Biochemist: Which surface does the binder cover? The target is the 50S ribosomal protein L7ae from Bacillota: MQNVESGQNKETAKQTADRSSENKIRAYLGFSLRNKTLTLGTDGIEALKKGVRLLIADETIGATAKKRLIACAAEMKCPLYLYRGNIGVFISRPAVKAAALKDKNLADALEKTVRANEQWKLYSGGEI

The starting nanobody is: QVQLQESGGGLVQAGDSLRLSCTTSGSTLEDYSMGWFRQAPGEEREFGASILIPGYTKYADSVKGRFTISRDNAKNTVYLQMNSLKAEDTAVYYCAALELPAVDFEGNKQYWGQGTQVTVSS

Co-folded model of the target and the binder:
Amino acid sequence: MQNVESGQNKETAKQTADRSSENKIRAYLGFSLRNKTLTLGTDGIEALKKGVRLLIADETIGATAKKRLIACAAEMKCPLYLYRGNIGVFISRPAVKAAALKDKNLADALEKTVRANEQWKLYSGGEI
Amino acid sequence: QVQLQESGGGLVQAGDSLRLSCTTSGSTLEDYSMGWFRQAPGEEREFGASILIPGYTKYADSVKGRFTISRDNAKNTVYLQMNSLKAEDTAVYYCAALELPAVDFEGNKQYWGQGTQVTVSS
């Protein structure tokens, strides 16, 4: 009885947690875009000289773009998270495959959310 | 479905401070943008303050600098610290929740508490 209820609770709790996680990601990225603290695309990100708090990108972003983002993360000394889907969907801009968060509070909130989400992985190839 | 319960209202003197609490149940607080609204007798309910995350707060001009909204997700509680209270702050104060990803209280489904009375006498 206890194991069956725990298993069913885990499945329901996981579905709720995934939906909750997605809702938070949409809110934080949407707010960052609206308040102009979200920079979109690898070219725009590379033009930034300072103030990048968190980098995110599609796991499937092209190899050249990924190398550029890894270099940016190393220069800024900030994390880079890779998403198994398309990050642009969260902001209704499906062409966007990479973004930089420049606001500390939104970046911290997003990192906490994605760190606990199995569809996101911290890039762990080390320093560049 | 989220349920909201306000507490901490009462009768105070002008210049006093008061802390309101809003406890959530049925859902986790992290899933919501939270707000405080108030309604004086004979007036429409008006926005007081809102919070998405710590550091991302909004305030009505009438309370800015005197009121502070905060949230403690671990306790499923949102607070409104009200300092330097004035007679015009007398109202029923309502906690409101807006399910993420929506962050604007206008035009989106909101959940409300029953309200708590704050009365400020001179």
């Amino acid at each position: 009885m206890q194991n069956v209820e725990s298993g069913q609770n885990k499945e329901t709790a996981k579905q709720t947690a995934d939906r909750s996680s997605e809702n938070k990601i949409r809110a934080y990225l949407g707010f960052s875009l609206r308040n102009k603290t979200l920079t979109l695309g690898t070219d725009g990100i590379e033009a930034l000289k300072k103030g990048v708090r968190l980098l995110i990108a599609d796991e499937t972003i092209g190899a050249t773009a990924k190398k550029r983002l890894i270099a940016c993360a190393a220069e800024m000394k900030c994390p880079l998270y890779l998403y198994r889907g398309n990050i642009g969907v969260f902001i209704s801009r499906p062409a966007v495959k990479a973004a930089a968060l420049k606001d500390k509070n939104l970046a911290d909130a997003l990192e906490k959310t994605v760190r606990a989400n199995e569809q996101w992985k911290l890039y762990s190839g080390g320093e560049i | 479905q989220v349920q909201l319960q306000e507490s901490g209202g009462g009768l105070v003197q002008a210049g006093d401070s008061l802390r309101l609490s809003c406890t959530t149940s049925g859902s986790t607080l992290e899933d919501y943008s939270m707000g405080w609204f108030r309604q004086a007798p004979g007036e429409e309910r008006e926005f007081g303050a809102s919070i998405l995350i710590p550091g991302y707060t909004k305030y009505a001009d009438s309370v800015k600098g005197r009121f502070t909204i905060s949230r403690d997700n671990a306790k499923n509680t949102v607070y409104l610290q009200m300092n330097s209270l004035k007679a015009e702050d007398t109202a029923v104060y309502y906690c409101a929740a807006l399910e993420l990803p929506a962050v604007d209280f206008e035009g989106n489904k909101q959940y409300w508490g029953q309200g708590t009375q704050v009365t400020v006498s001179s």

Structural biologist: A mostly helical face, running from the target's Ser20 to Asn35 and taking in Asp103 to Ala109. Numbering is sequential along each chain, with no antibody scheme. The structures and the effect of every change are computed, not measured.

Biochemist: The first step changes the binder's Gly55 to Ala and Tyr56 to Arg, in CDR2. What do they touch?

Structural biologist: Gly55 grazes the target's Asn105. Tyr56 lies against the target's Phe31, Asp103, Asn105 and Leu106, hydrogen-bonding to Asn35 and Asp103. Predicted binding is far weaker, with no reliable pose. Arginine may be a poor substitute for a ring on this partly hydrophobic patch, though alanine could share the blame.

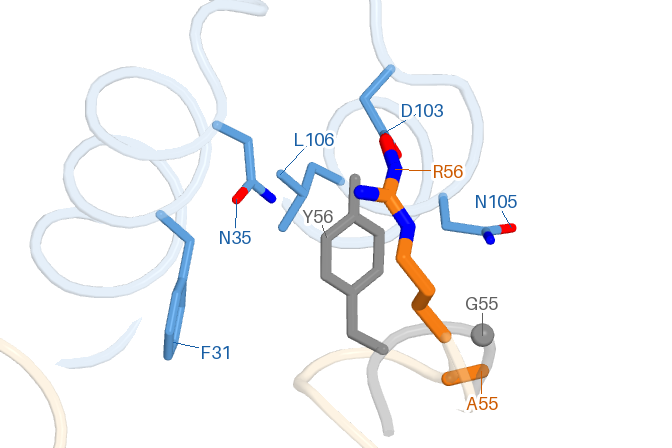
Tyr56 to Arg and Gly55 to Ala near target Phe31, Asn105 and Leu106, with old side chains gray, new ones orange and target residues blue. Only one of the repeated predictions is pictured each time, with dashes for its possible hydrogen bonds; some don't hold up in repeat predictions, and the text doesn't count them.

Biochemist: What about Gly55 to Asn, with Val103 to Ile in CDR3?

Structural biologist: Like Gly55, Val103 makes only glancing contact, in its case with the target's Ala27, Phe31 and Arg34. This scores above the start and becomes the baseline. Asn55 rests on the target's Asn105, and Ile103 on Phe31 and Arg34. Either larger side chain may be filling a gap.

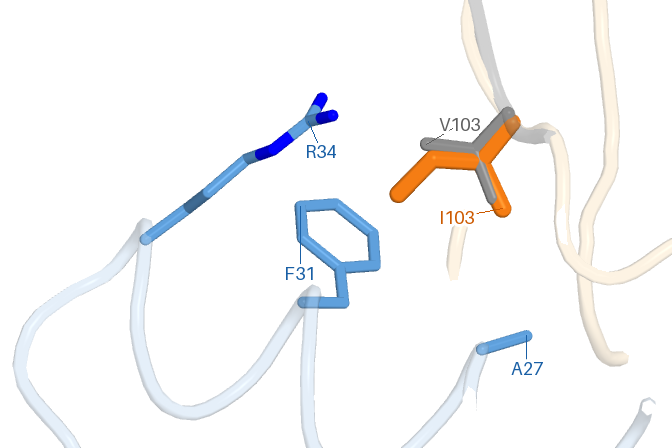
Val103 to Ile, with target Ala27, Phe31 and Arg34.

Biochemist: And Glu30 to Tyr in CDR1, with Leu100 to Glu in CDR3?

Structural biologist: Glu30 forms salt bridges with the target's Lys24 and Lys112. Leu100 sits against the target's Asn23, Lys24 and Ala27, its backbone hydrogen-bonded to Asn23. Predicted affinity is much lower, and the binder finds no convincing position. Losing the charge pairing could hurt, as could putting a carboxylate where a hydrocarbon was packed.

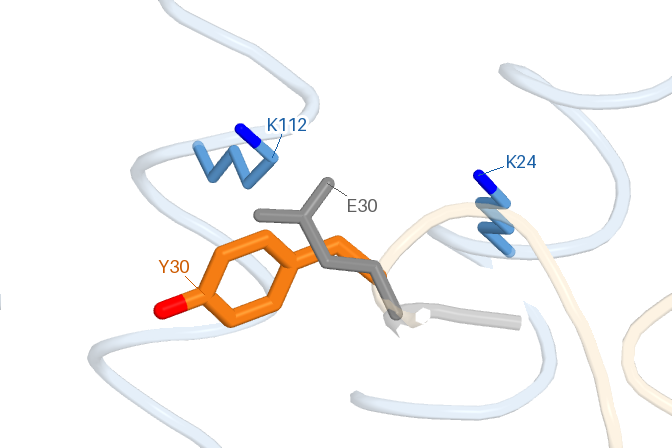
Glu30 to Tyr, with target Lys24 and Lys112.

Biochemist: Suppose Glu30 goes to Lys, Asp31 to Tyr and Leu52 to Val.

Structural biologist: Besides Glu30's salt bridges, that involves Asp31's hydrogen bond to the target's Ser20, and CDR2's Leu52, which leans on the target's Tyr28 and Phe31. It is a far poorer predicted binder, without a dependable pose. A lysine facing lysines is plausibly repelled, but any of the three changes could matter.

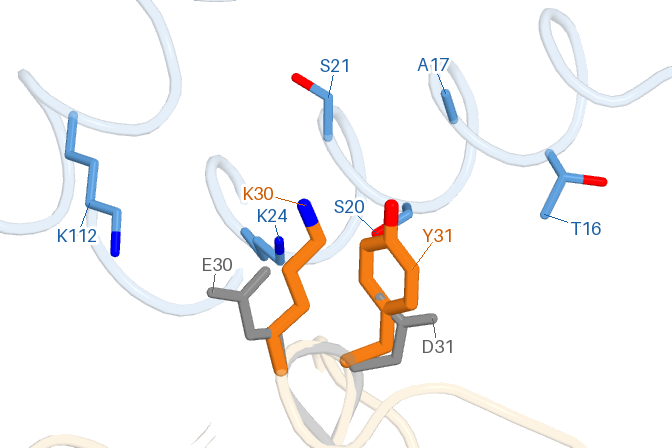
Asp31 to Tyr and Glu30 to Lys, laid onto the earlier pose near target Ser20, Lys24 and Lys112.

Biochemist: How about Glu30 to Asn, Asn55 to Arg and Pro101 to Val?

Structural biologist: Glu30 pairs with the target's lysines, Asn55 touches its Asn105, and CDR3's Pro101 nestles against its Asn23, Arg26 and Ala27. The variant scores far below the baseline, and its placement is uncertain. Proline restricts the backbone, so replacing it may loosen the loop, though the lost charge and added arginine are also suspects.

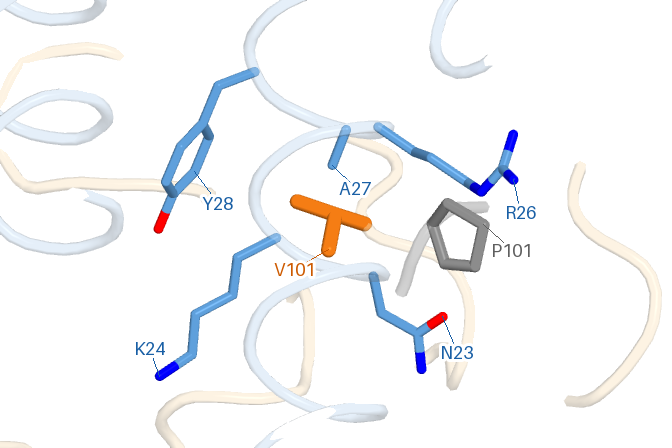
Pro101 to Val, laid onto the earlier pose near target Asn23, Arg26 and Ala27.

Biochemist: What happens with Glu30 to Asp and Tyr56 to Phe?

Structural biologist: Glu30 has its salt bridges, while Tyr56 now contacts the target's Phe31 and Leu106 and hydrogen-bonds to Asn35. Predicted binding is much weaker, with no trustworthy pose. The acid gets shorter and the ring loses its hydroxyl, but the contacts don't explain so large a drop.

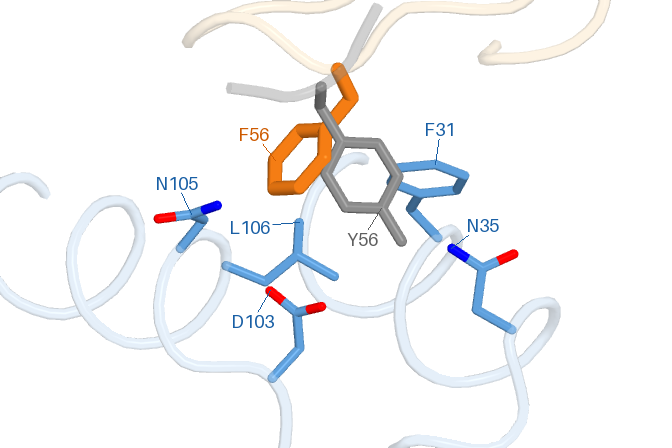
Tyr56 to Phe, with target Phe31, Asn35 and Leu106.

Biochemist: Then Asp31 to Glu and Leu100 to Tyr?

Structural biologist: Asp31 bonds to the target's Ser20, and Leu100 covers the helix at Asn23, Lys24 and Ala27. This scores far below the baseline and yields no clear binding mode. Both replacements are larger, so crowding against the helix is a possibility.

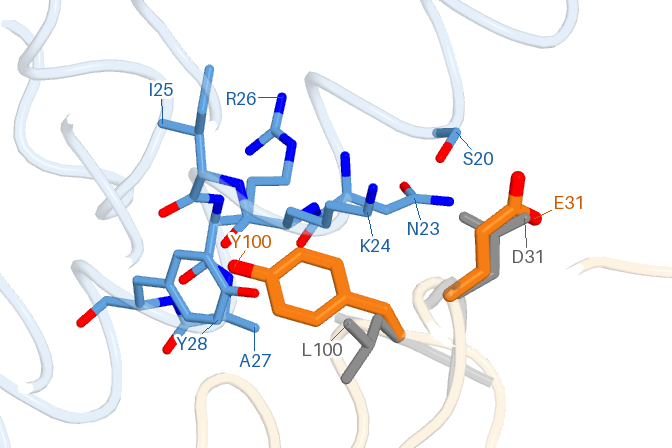
Leu100 to Tyr and Asp31 to Glu, laid onto the earlier pose near target Ser20, Asn23, Lys24 and Ala27.

Biochemist: And Glu30 to Asp with Pro101 to Gly?

Structural biologist: Glu30 reaches the target's Lys24 and Lys112, and Pro101 meets its Asn23, Arg26 and Ala27. Predicted affinity is far lower, leaving the pose unresolved. Glycine removes both the ring's contact surface and its rigidity, a plausible cause, although it isn't tested alone.

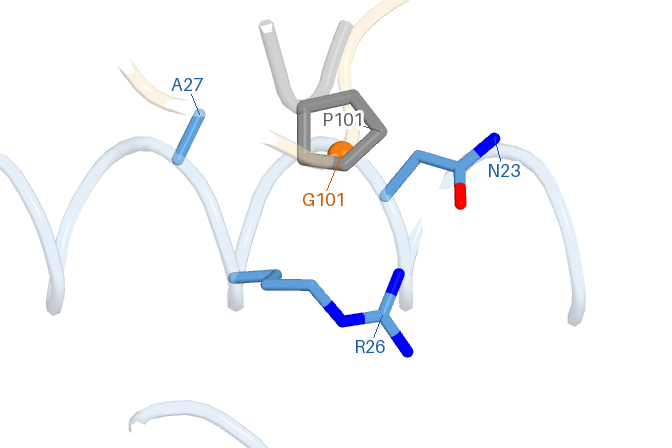
Pro101 to Gly, with target Asn23, Arg26 and Ala27.

Biochemist: What of Tyr56 to Val and Pro101 to Leu?

Structural biologist: Tyr56 lies by the target's Phe31, Leu106 and Asn35, and Pro101 by its Asn23, Arg26 and Ala27. The result is a much poorer predicted binder that cannot be placed reliably. Both new residues are hydrophobic, which suggests that shape matters too at one or both sites.

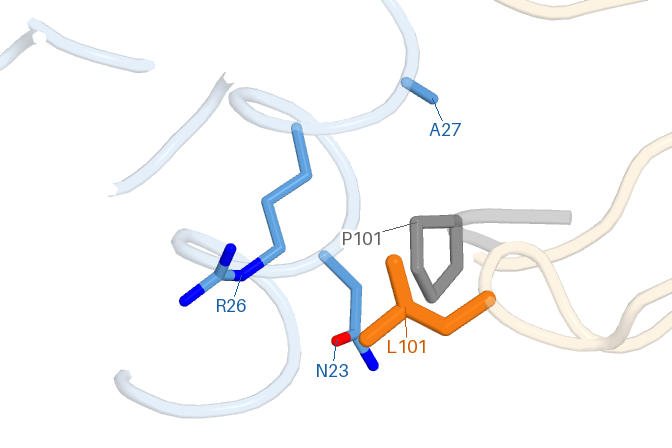
Pro101 to Leu, laid onto the earlier pose near target Asn23, Arg26 and Ala27.

Biochemist: Further along CDR3, what do Asn108 to Asp and Gln110 to Lys do?

Structural biologist: Neither original residue touches the target consistently. Predicted binding is far weaker, and no firm pose emerges. Contacts can't account for that; the new charges might disturb the loop's conformation.

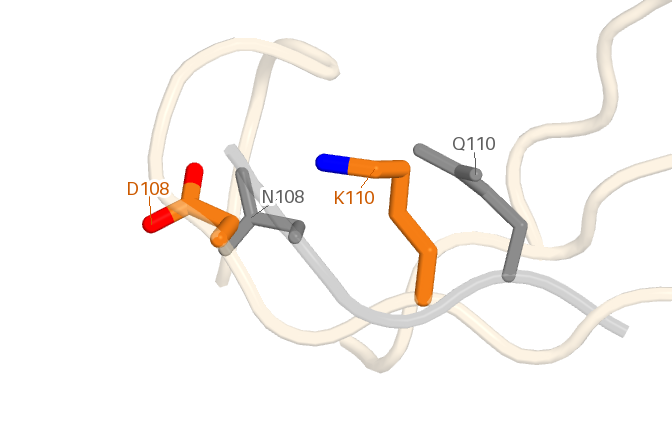
Asn108 to Asp and Gln110 to Lys, with no target residue near enough to draw.

Biochemist: Take Glu30 to Asp with Ser33 to Leu, both in CDR1.

Structural biologist: Glu30 bridges to the target's Lys24 and Lys112, while Ser33 has no lasting contact. Predicted affinity is higher, so this is the new baseline. Asp30 keeps only the Lys24 bridge, and Leu33 reaches the target's Phe31. The binder's Ile103 adds contact with the target's Ala27 and Gly30, plus a backbone hydrogen bond to Arg34. Extra hydrophobic cover for Phe31 is the likelier benefit, though the changes come together.

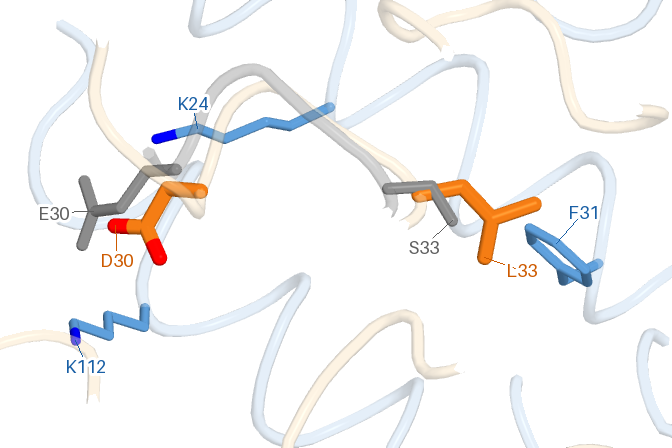
Glu30 to Asp and Ser33 to Leu, with target Lys24, Phe31 and Lys112.

Biochemist: From there, Asn55 to Gly, Glu99 to Arg and Ile103 to Thr?

Structural biologist: Asn55 has a backbone hydrogen bond to the target's Asn105, and CDR3's Glu99 brushes its Arg19. Ile103 spans the target's Ala27, Gly30, Phe31 and Arg34. This scores below the baseline. Gly55 keeps the backbone bond, and Arg99 makes no stable contact. Thr103 touches Phe31 and hydrogen-bonds to Arg34 but covers less helix, and the binder's Asp104 loses its salt bridge to Arg34. Reduced packing may be the cost.

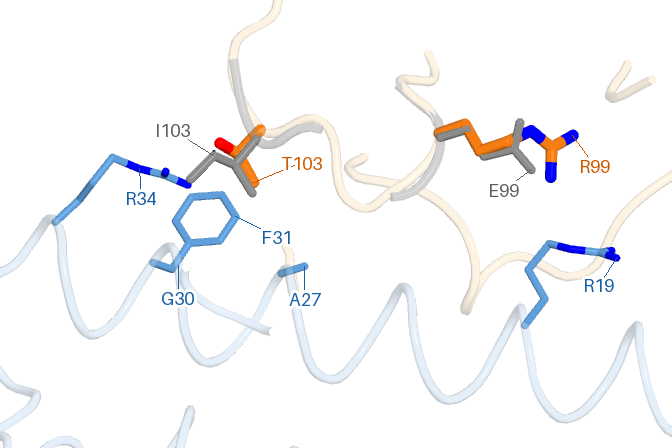
Ile103 to Thr and Glu99 to Arg, with target Arg19, Ala27, Gly30, Phe31 and Arg34.

Biochemist: What about Leu33 to Ile, Leu52 to Ile and Ile103 to Phe?

Structural biologist: All three touch the target's Phe31, with Leu52 also on Tyr28 and Ile103 along the helix from Ala27 to Arg34. Predicted binding is much weaker. Phe31 stays in contact, but Ile52 misses Tyr28, and Phe103 lacks the backbone bond to Arg34. The binder's Pro101 gains the target's Ala27, while Leu100 leaves Asn23 and Asp104 loses its bridge. Different branching and a bulky ring may shift the fit.

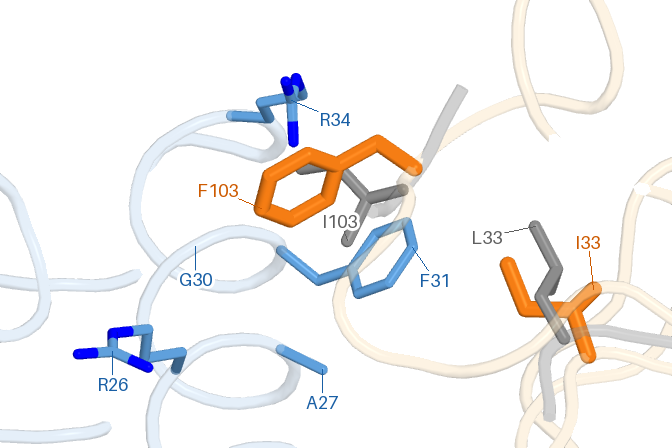
Ile103 to Phe and Leu33 to Ile, with target Ala27, Gly30, Phe31 and Arg34.

Biochemist: And Thr28 to Asp, Tyr56 to Phe and Gly107 to Lys?

Structural biologist: Thr28 in CDR1 and Gly107 in CDR3 have no regular target contact. Tyr56 meets the target's Phe31, Asp103 and Leu106 and hydrogen-bonds to Asn35. This is a better predicted binder and becomes the baseline. Phe56 gives up that bond but adds contact with the target's Asn105. Asp28 and Lys107 make no steady contact, and the salt bridges from the binder's Asp30 and Asp104 disappear, so the contacts explain the gain only partly. Asp30 and Phe56 fared badly together earlier, which suggests their effect depends on the surrounding sequence.

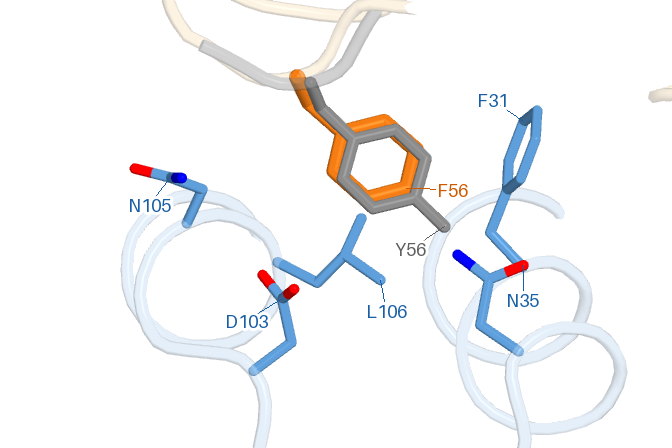
Tyr56 to Phe, with target Phe31, Asn35, Asp103, Asn105 and Leu106.

Biochemist: What if Asp28 goes to Thr, Phe56 to Tyr and Ile103 to Thr?

Structural biologist: Asp28 has no steady partner, Phe56 covers the patch from the target's Phe31 to Leu106, and Ile103 lies along its Ala27 to Arg34 stretch. Predicted affinity is lower. Tyr56 regains the bond to Asn35 but loses Asn105, and Thr103 again packs only on Phe31 while bonding to Arg34. The binder's Pro101 picks up Ala27, and Leu100 drops Lys24. Polar bonds seem not to repay the lost packing.

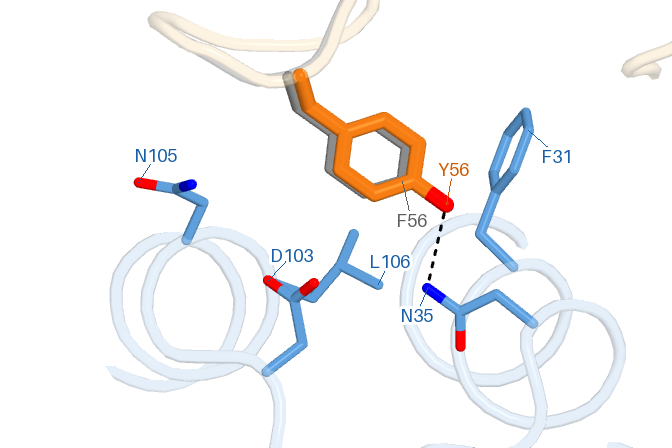
Phe56 to Tyr, with target Phe31, Asn35, Asp103, Asn105 and Leu106.

Biochemist: How do Asp31 to Gly and Ile103 to Val fare?

Structural biologist: Asp31 bonds to the target's Ser20, and Ile103 touches its Ala27, Gly30, Phe31 and Arg34. The pair scores below the baseline. Gly31 loses Ser20, and Val103 retains only packing on Phe31 and Arg34. The binder's Leu33 slips off Phe31 and Phe56 off the target's Asp103, although Asp30 recovers its bridge to Lys24. Both smaller residues probably loosen the interface.

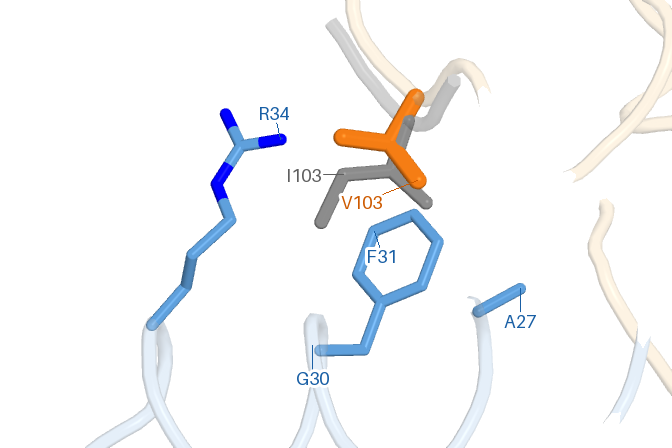
Ile103 to Val, with target Ala27, Gly30, Phe31 and Arg34.

Biochemist: And Asp31 to Ser with Pro101 to Ile?

Structural biologist: Asp31 has its bond to the target's Ser20, and Pro101 rests on its Asn23 and Arg26. Predicted binding is far weaker. Ser31 only skims Ser20, and Ile101 only skims Arg26. The binder's Leu100 loses Asn23 and Lys24, and Ile103 loses Ala27, despite new contacts from the binder's Asp30 to Lys24 and Phe105 to Phe31. CDR3 appears to sit differently without its proline.

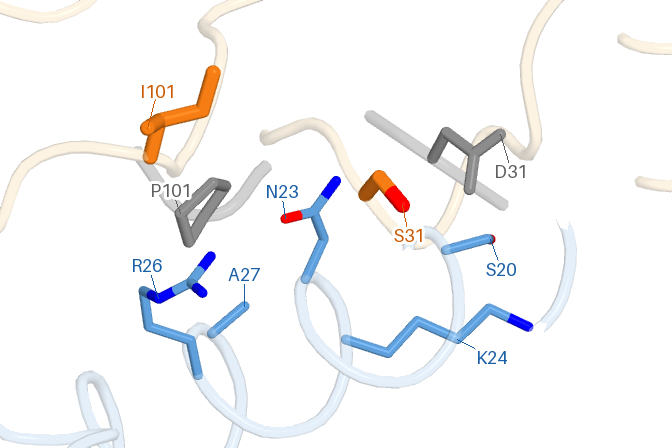
Pro101 to Ile and Asp31 to Ser, with target Ser20, Asn23 and Arg26.

Biochemist: What about Leu52 to Val with Ile103 to Val?

Structural biologist: Leu52 touches the target's Tyr28 and Phe31, and Ile103 its helix from Ala27 to Arg34. This is a poorer predicted binder. Each valine packs only on Phe31, and the binder's Leu33 loses that ring. The shorter side chains probably lack the reach.

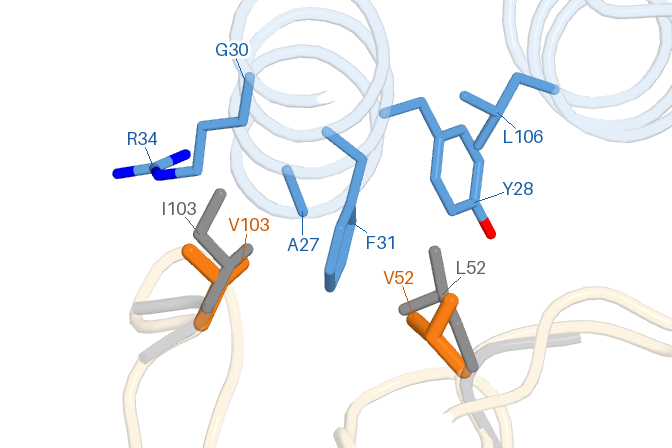
Ile103 to Val and Leu52 to Val, with target Ala27, Tyr28, Phe31 and Arg34.

Biochemist: Which design comes out best overall?

Structural biologist: The standing baseline, with Thr28 to Asp, Glu30 to Asp, Ser33 to Leu, Gly55 to Asn, Tyr56 to Phe, Val103 to Ile and Gly107 to Lys. It scores far above the start, with a confidently modelled interface: QVQLQESGGGLVQAGDSLRLSCTTSGSDLDDYLMGWFRQAPGEEREFGASILIPNFTKYADSVKGRFTISRDNAKNTVYLQMNSLKAEDTAVYYCAALELPAIDFEKNKQYWGQGTQVTVSS

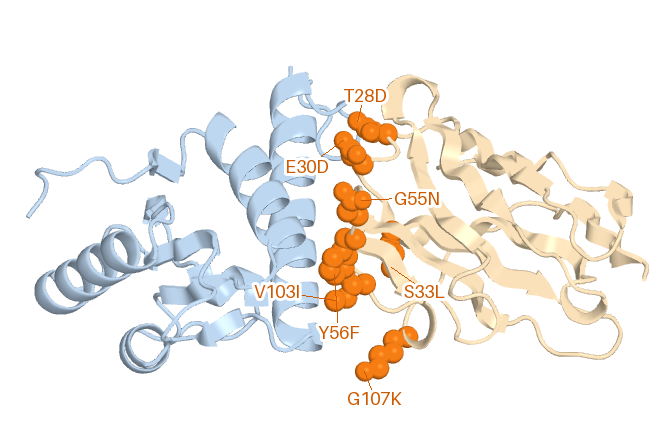
The final complex, with the target pale blue, the binder pale orange and side chains that differ from the start as orange spheres.

Biochemist: So what does this target want from a binder?

Structural biologist: The predictions favor hydrophobic side chains around the target's Phe31: the binder's Leu33, Leu52, Phe56 and Ile103. Leu52 also reaches Tyr28, and Ile103 lies along the helix to Arg34. The binder's Ile53, never varied, covers the target's Tyr28, Asn105, Leu106 and Ala109. Leu100 and Pro101 hold the helix around the target's Asn23, while Asp31 hydrogen-bonds to its Ser20 and the backbone of Asn55 to its Asn105. Salt bridges look less essential, though binder position 30 is acidic in every design that advances.

The predictions argue against replacing the binder's Pro101, Leu100 or Asp31, shortening or rebranching Leu52, removing the ring at 56, or putting something smaller, polar or aromatic at 103. Every step combines changes, so these preferences are inferred from patterns across variants.